The target was an Hpt domain-containing protein from an unclassified Colwellia, possibly just one domain of it, and the binder was a 112-residue nanobody.

Target sequence: MEELIDQSIIKQMTTDLGQETCFRLVQLFIDEMTDLHSKLNSAFNSENTNAIGDITHIIKNSAALYGAMQLSDKATEINNRLTIFNQPLVSSDNIILSLMANTLLQYNDKYN

Starting nanobody: EVQLVESGGGLVQAGGSLRLSCVASGITISGSFMAWYRQPPGNERDWVATILDDTTSYADSVKGRFTVSRDNAKNTLYLQMNSLEPEDTATYYCWDRKRNIWGQGTLVTVSS

Folding the sequences together gives this model.
């Protein structure tokens, strides 16, 4: 399975904040992204492009902060297309949902 | 009280099939981030499969042989295990992310 976490970022967080604080922050990240996954899934089902734009904006920044660079890059691609280029959704955009699920699984497996 | 209870384990010959159930009480599992893990005798717990909403993912060692699914009406998570191998021998646990709870496990023994 492809590595979806830049673990050097998590290691630096542990160095900066201590292991217990880093663990708690990673758990909050997983919980936030799980909630956003549900909201994003609903937004795709209803073709709510404004909600998708808002949600992908949050995902791109939060994922980058925690080292989930592939997820951040995909969220950025979708967000830019919707908000900067005013282009419609494409059918392959919903692949972000499986990328989110796989990414969150890796955080849970490595840092739970 | 929030509880996950696994069942369906047992002794099966190599090549056989089993379906594990994880019945949840005290929580509604519709759309939840849930997973199956297994602990082979004398080894650490390994990830097997995850489900988040309708998205599923599998460890390489079980891909194509195991299927995770969820029945919202019965509040039950399933793991269908086909083409079982002796290396699948383990105690299988279901896990819920939101409450960070585990079931007590169900033992699967695959004989050659």
């Amino acid at each position: 399975m492809e590595e979806l976490i830049d673990q050097s970022i998590i290691k630096q967080m542990t160095t900066d904040l201590g292991q217990e604080t880093c663990f708690r922050l990673v758990q909050l990240f997983i919980d936030e992204m799980t909630d956003l996954h549900s909201k994003l899934n609903s937004a795709f089902n209803s073709e709510n492009t404004n909600a998708i734009g808002d949600i992908t904006h949050i995902i791109k920044n939060s994922a980058a902060l925690y080292g989930a660079m592939q997820l951040s890059d995909k969220a950025t691609e979708i967000n830019n297309r919707l908000t900067i280029f005013n282009q419609p959704l494409v059918s392959s955009d919903n692949i972000i949902l499986s990328l989110m699920a796989n990414t969150l699984l890796q955080y849970n497996d490595k840092y739970n | 009280e929030v509880q996950l209870v696994e069942s369906g384990g047992g002794l099966v010959q190599a090549g056989g099939s089993l379906r594990l159930s994880c019945v949840a009480s005290g929580i509604t599992i519709s759309g939840s981030f849930m997973a199956w893990y297994r602990q082979p005798p004398g080894n650490e717990r390994d990830w097997v499969a995850t489900i988040l909403d309708d998205t599923t993912s599998y460890a390489d060692s079980v891909k194509g042989r195991f299927t995770v699914s969820r029945d919202n009406a019965k509040n039950t998570l399933y793991l269908q295990m086909n083409s079982l191998e002796p290396e699948d021998t383990a105690t299988y646990y279901c896990w819920d992310r939101k409450r960070n709870i585990w079931g007590q496990g169900t033992l699967v023994t695959v004989s050659s």

Every structure and effect here was computed from structure predictions, with nothing measured in an assay. Numbering is sequential along each chain rather than by an antibody scheme, and all mutations are in the nanobody.

The starting design lay against a mostly helical surface. Its CDR2 covered target H37, S98, A101 and N102, while F33 in CDR1 and framework W47 shared target L105. Framework Y37 and W95 in CDR3 met target N108, and R97 reached across to target Q27, I30 and D31. This was the first running best.

## Design 1: L52I and N100S

L52 in CDR2 had packed against target H37 and A101, while N100 in CDR3 only grazed target N112. With isoleucine and serine in their places, predicted binding was weaker, and the nanobody could not be placed reliably. Isoleucine's branch near the backbone may have fitted poorly, but the two mutations could not be separated.

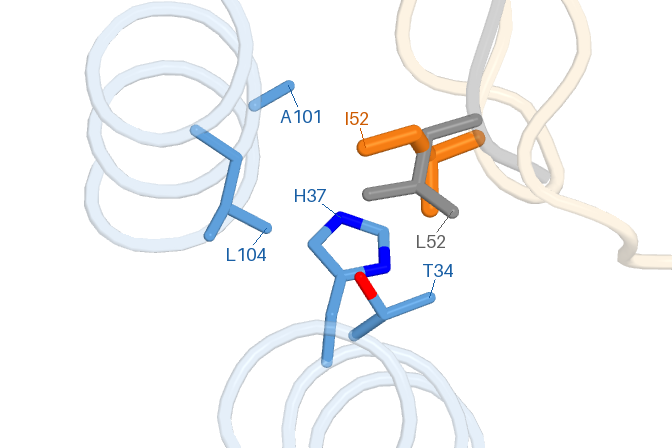
L52I near target H37 and A101, with the old side chain gray, the new one orange and target residues blue. In every panel, a dashed line is a polar contact in that particular model; some don't hold up in repeat predictions, and the text doesn't count them.

## Design 2: F33Q and L52Y

These mutations replaced F33, which rested on target T34, L104 and L105, and L52, beside target H37 and A101. The pair was predicted to destabilize the complex, leaving its arrangement uncertain. Glutamine may have been too polar for the leucine patch, or tyrosine too bulky for its site.

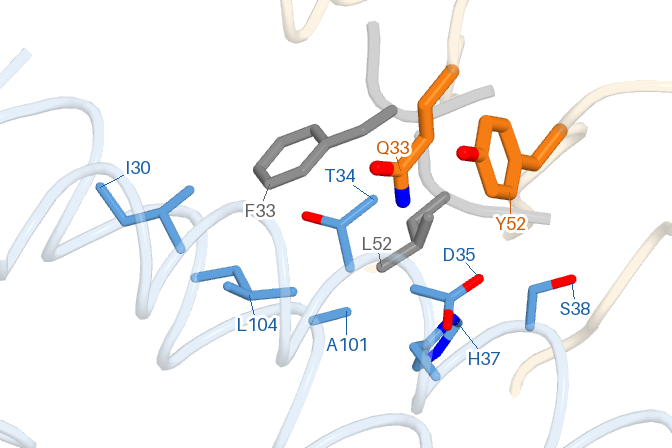
F33Q and L52Y with target I30, T34, H37, A101 and L104.

## Design 3: L52M and D53N

Here L52 changed along with its CDR2 neighbor D53, which had hydrogen-bonded to and packed against target H37. The design was expected to be a stronger binder and became the running best. M52 kept leucine's contacts and added target L104, while N53 kept the hydrogen bond and added target S38. Methionine's flexible reach could have helped, as could removing a charge from the interface.

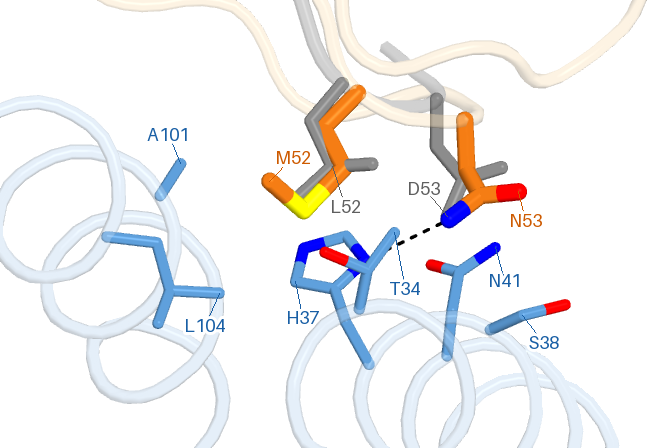
L52M and D53N with target H37, S38, A101 and L104.

## Design 4: T28D and N53A

T28 in CDR1 had no lasting contact with the target, whereas N53 engaged target H37 and S38. Predicted binding was weaker for this pair. D28 also stayed clear, and A53 only brushed target H37 and N41. The lost hydrogen bond was a plausible cost, although F33 picked up target T34.

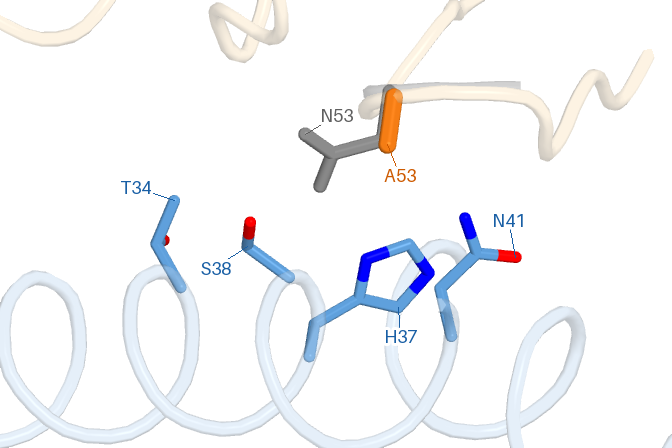
N53A beside target H37, S38 and N41.

## Design 5: N53A

The same mutation came next on its own, removing the amide that bonded to target H37. It was predicted to destabilize the complex. Alanine hardly reached that histidine, and three other contacts disappeared: Y37 with target D109, W47 with target M1, and T55 with target S98. In this background, asparagine seemed to help seat the wider interface.

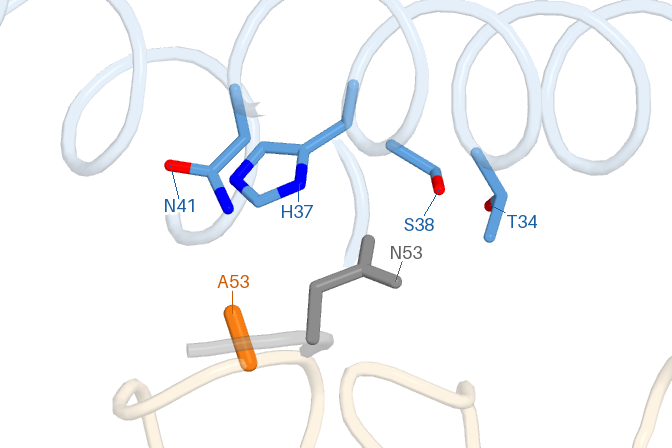
N53A with target T34, H37, S38 and N41.

## Design 6: F33Y and T50A

F33 had been lying on target L104 and L105, and T50 in CDR2 just reached L105. The variant was expected to be a much weaker binder, and no dependable arrangement emerged. A hydroxyl pressed toward leucines could have been costly, and alanine might have left a gap.

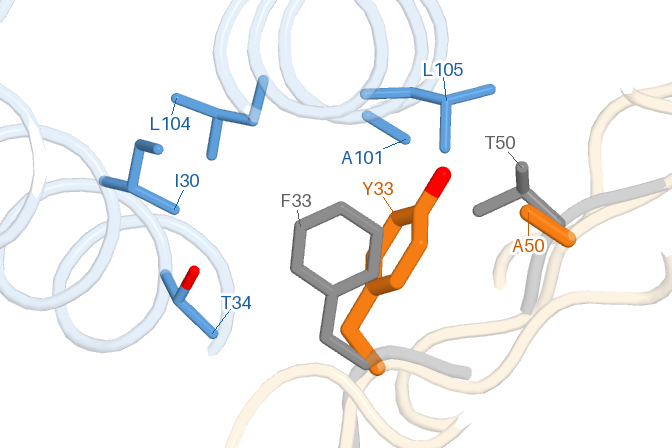
F33Y and T50A overlaid on the earlier pose, near target A101, L104 and L105.

## Design 7: N53A and R99G

N53, the partner of target H37 and S38, again became alanine, now alongside a mutation at R99, a CDR3 residue without steady target contacts. Predicted binding was much stronger, and both mutations entered the running best. A53 packed against target N41, while G99 remained out of contact.

Since N53A alone had been unfavorable, the difference pointed to R99G, at least in combination with alanine. The contacts did not explain it. Glycine may have let CDR3 adopt a more suitable backbone shape.

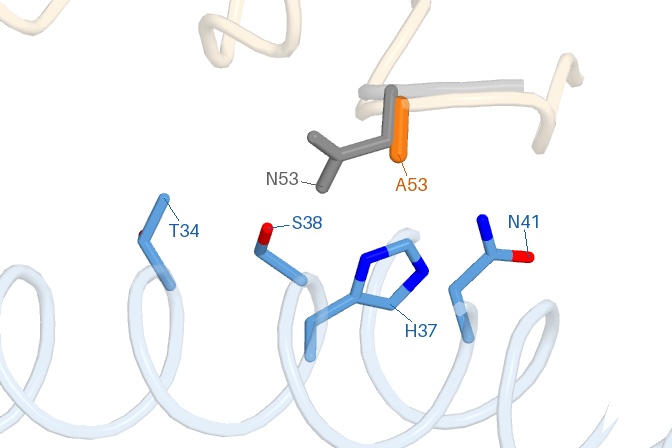
N53A shown against target H37, S38 and N41.

## Design 8: F33S and N100D

In the running best, F33 covered target I30, L104 and L105, and N100 hydrogen-bonded to target N112. The mutations were predicted to destabilize the complex severely, and its geometry became uncertain. Serine probably left the hydrophobic patch uncovered, though aspartate's added charge may also have contributed.

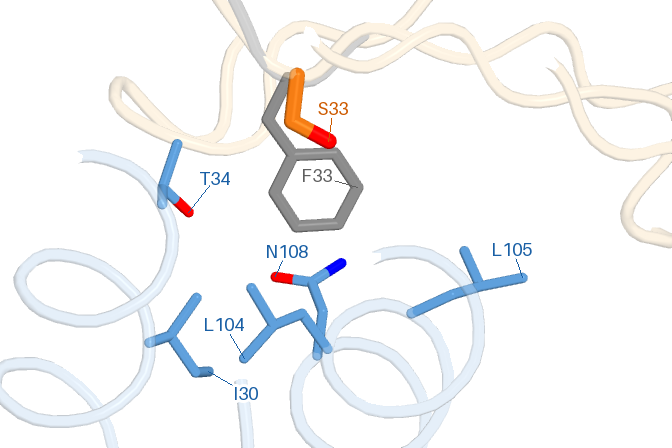
F33S overlaid on the earlier pose, with target I30, L104 and L105.

## Design 9: M52N and T55R

M52 had packed against target H37, A101 and L104, while T55, also in CDR2, bonded to target H37 and touched target S98. This design was expected to be a far weaker binder and had no trustworthy placement. Asparagine offered less nonpolar surface than methionine, and arginine may have overfilled threonine's space.

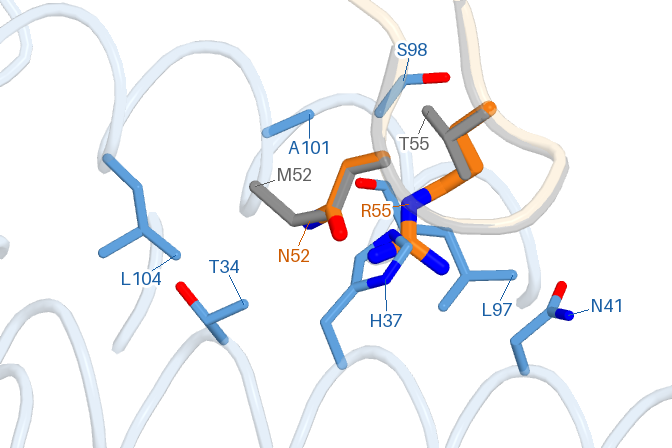
M52N and T55R overlaid on the earlier pose, with target H37, S98, A101 and L104.

## Design 10: A53H and R97Y

A53 rested on target N41. R97 hydrogen-bonded to target Q27, including its backbone, and to N108, while packing on target I30 and forming a salt bridge with D31. With both replaced, predicted binding was much weaker.

H53 gained a hydrogen bond to target N41, but D54 lost its own, and N100 lost its bond to target N112. Y97 still met target I30 and hydrogen-bonded to D31. Losing arginine's charge and its other bonds was a likely cost, though not an isolated one.

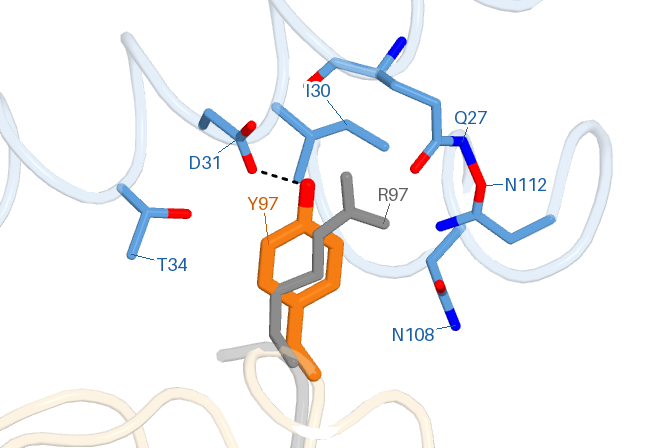
R97Y among target Q27, I30, D31 and N108.

## Design 11: D54S and T55D

These CDR2 neighbors had hydrogen-bonded to the target, D54 to N41 and T55 to H37, with T55 also touching target S98. The pair was predicted to destabilize the complex greatly, and the nanobody's position was unresolved. Moving the carboxylate one residue along may have disrupted both bonds.

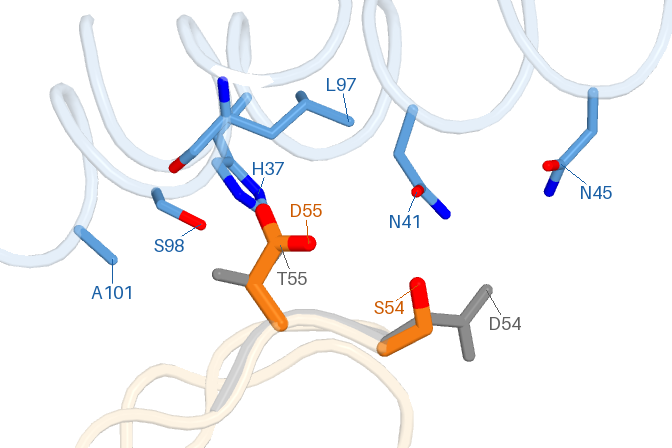
D54S and T55D overlaid on the earlier pose, near target H37, N41 and S98.

## Design 12: S32A and M52L

S32 in CDR1 made no persistent contact, and M52, which touched target H37, A101 and L104, reverted to leucine. The result was expected to be a much weaker binder. A32 stayed out of contact, L52 no longer reached target L104, and Y37 lost its bond to target D109. This fitted a preference for methionine, although S32A could have altered the loop supporting F33.

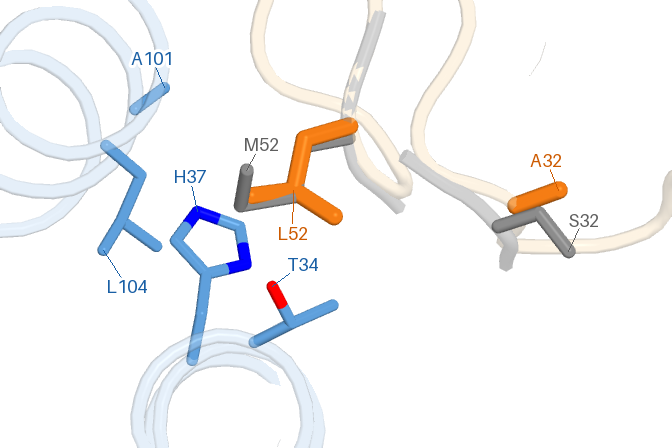
S32A and M52L with target T34, H37, A101 and L104.

## Design 13: T50I

T50 had made only glancing contact with target L105. Swapping it for isoleucine was predicted to stabilize the complex, and this became the running best. I50 packed against target A101, N102 and L105, and T55 gained target L97. Isoleucine kept threonine's branching while replacing its hydroxyl with a larger nonpolar group, probably filling spare room against the helix.

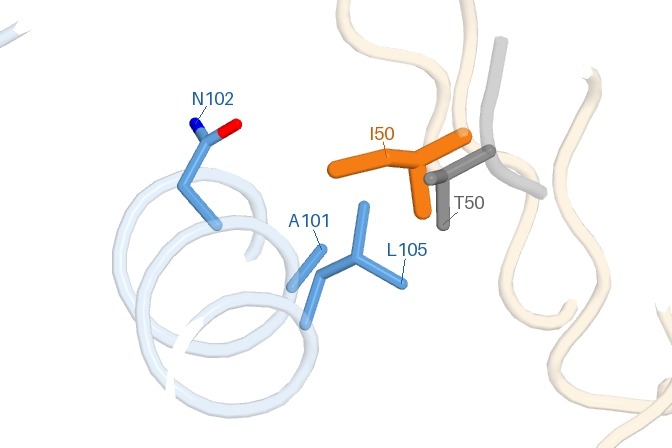
T50I facing target A101, N102 and L105.

## Design 14: T55R and N100M

T55 now bonded to target H37 and packed on target L97 and S98, while N100 bonded to target N112. Predicted binding was far weaker after the two mutations, with no reliable model of the complex. Arginine may have crowded the CDR2 site, but methionine also could not replace asparagine's hydrogen bond.

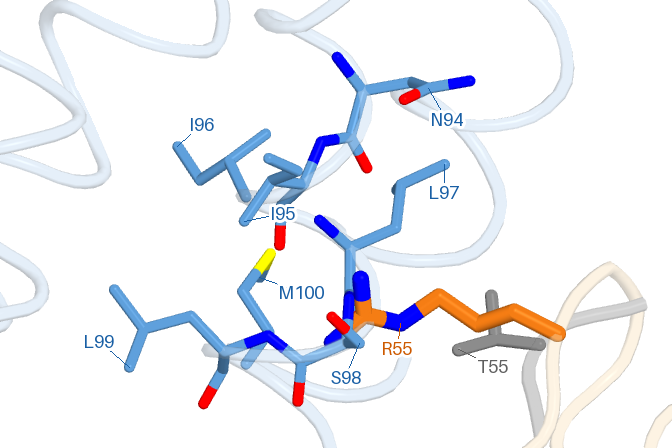
T55R overlaid on the earlier pose, beside target residues N94 through M100.

## Design 15: I50L

I50, against target A101, N102 and L105, became its isomer leucine. Predicted binding was essentially unchanged, so the running best kept isoleucine. L50 retained target A101 and L105 but missed N102. T55 lost target L97, while D54 gained packing on target N41. Nonpolar bulk seemed to matter more here than the exact branching.

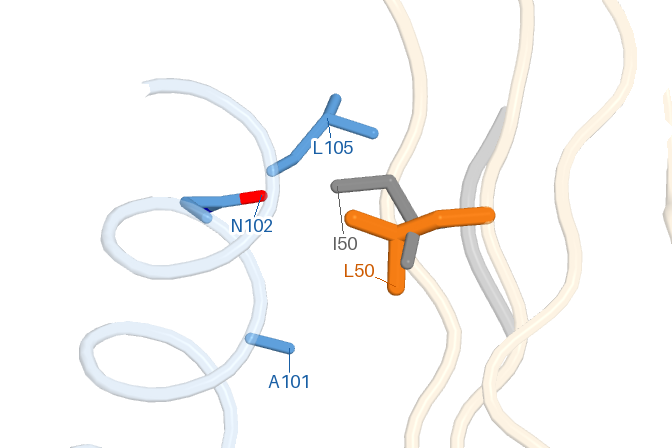
I50L next to target A101, N102 and L105.

## Design 16: R97V

This mutation alone replaced the arginine linking target Q27, I30, D31 and N108. It was predicted to destabilize the complex substantially. V97 instead packed on target L105 and N108 and made a backbone hydrogen bond to target N112. Other contacts shifted too: W95 gained target D109 as Y37 lost it, and N100 lost its bond to target N112. The new contacts apparently could not replace arginine's salt bridge and hydrogen bonds.

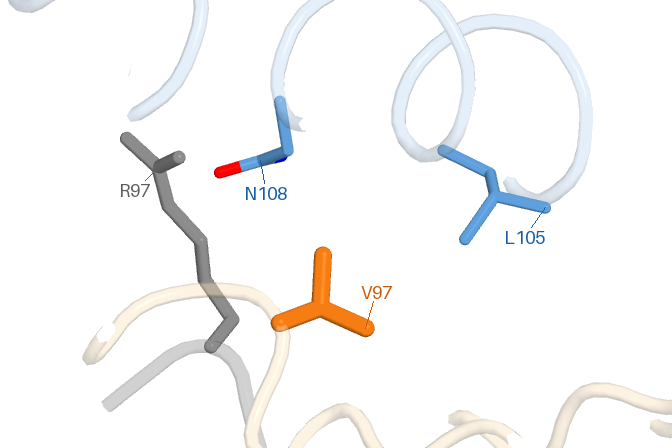
R97V with target L105 and N108, the old binder overlaid on the new pose.

## Design 17: S57N and R97H

S57 in CDR2 had hydrogen-bonded to target N102, and R97 held its network around target Q27 and D31. The design was expected to be a much weaker binder. N57 preserved the bond to target N102. H97 touched target I30 and bonded to D31, but lacked the salt bridge and the bonds to target Q27 and N108, and T55 lost target L97. The shorter, mostly neutral histidine was the likelier cause, though S57N was never tried alone.

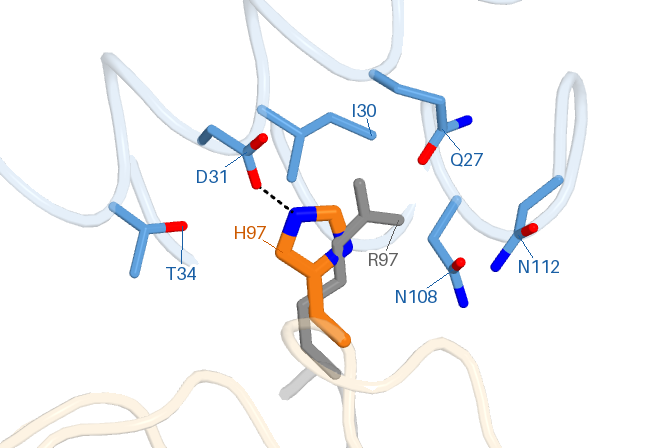
R97H with target Q27, I30, D31 and N108.

## The overall best and what the target favors

Design 13 was the overall best, carrying T50I, L52M, D53A and R99G. Its interface was modelled with confidence, and its predicted binding was much stronger than that of the starting design.

Final nanobody: EVQLVESGGGLVQAGGSLRLSCVASGITISGSFMAWYRQPPGNERDWVAIIMADTTSYADSVKGRFTVSRDNAKNTLYLQMNSLEPEDTATYYCWDRKGNIWGQGTLVTVSS

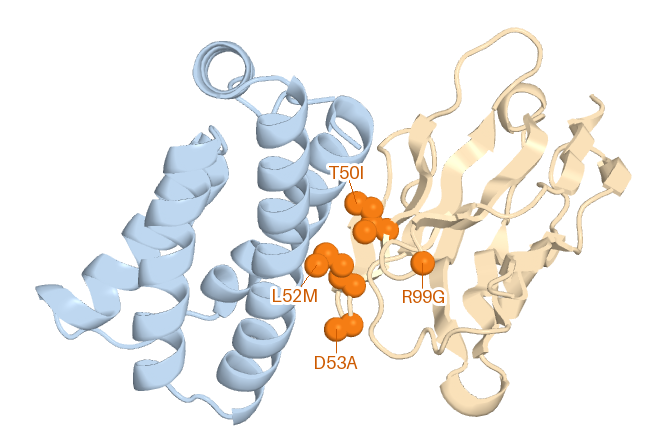
The final complex, with the target pale blue, the nanobody pale orange and side chains that differ from the start as orange spheres.

The predictions favored a nonpolar center over target A101, L104 and L105: isoleucine or leucine at nanobody position 50, methionine at 52 and phenylalanine at 33, flanked by W47 and W95. Designs with polar replacements at 33 or 52 all fared worse, though each carried a second mutation.

At the edge, the predictions favored the long, positive R97 facing target Q27 and D31, and no replacement tried matched it. They also supported keeping the compact hydrogen-bonding residues: D54 for target N41, T55 for target H37, S57 for target N102 and N100 for target N112. Arginine or aspartate at 55 appeared only in much weaker predicted binders, again with other mutations. Finally, alanine at 53 was favored only alongside glycine at 99, so those two are best carried together.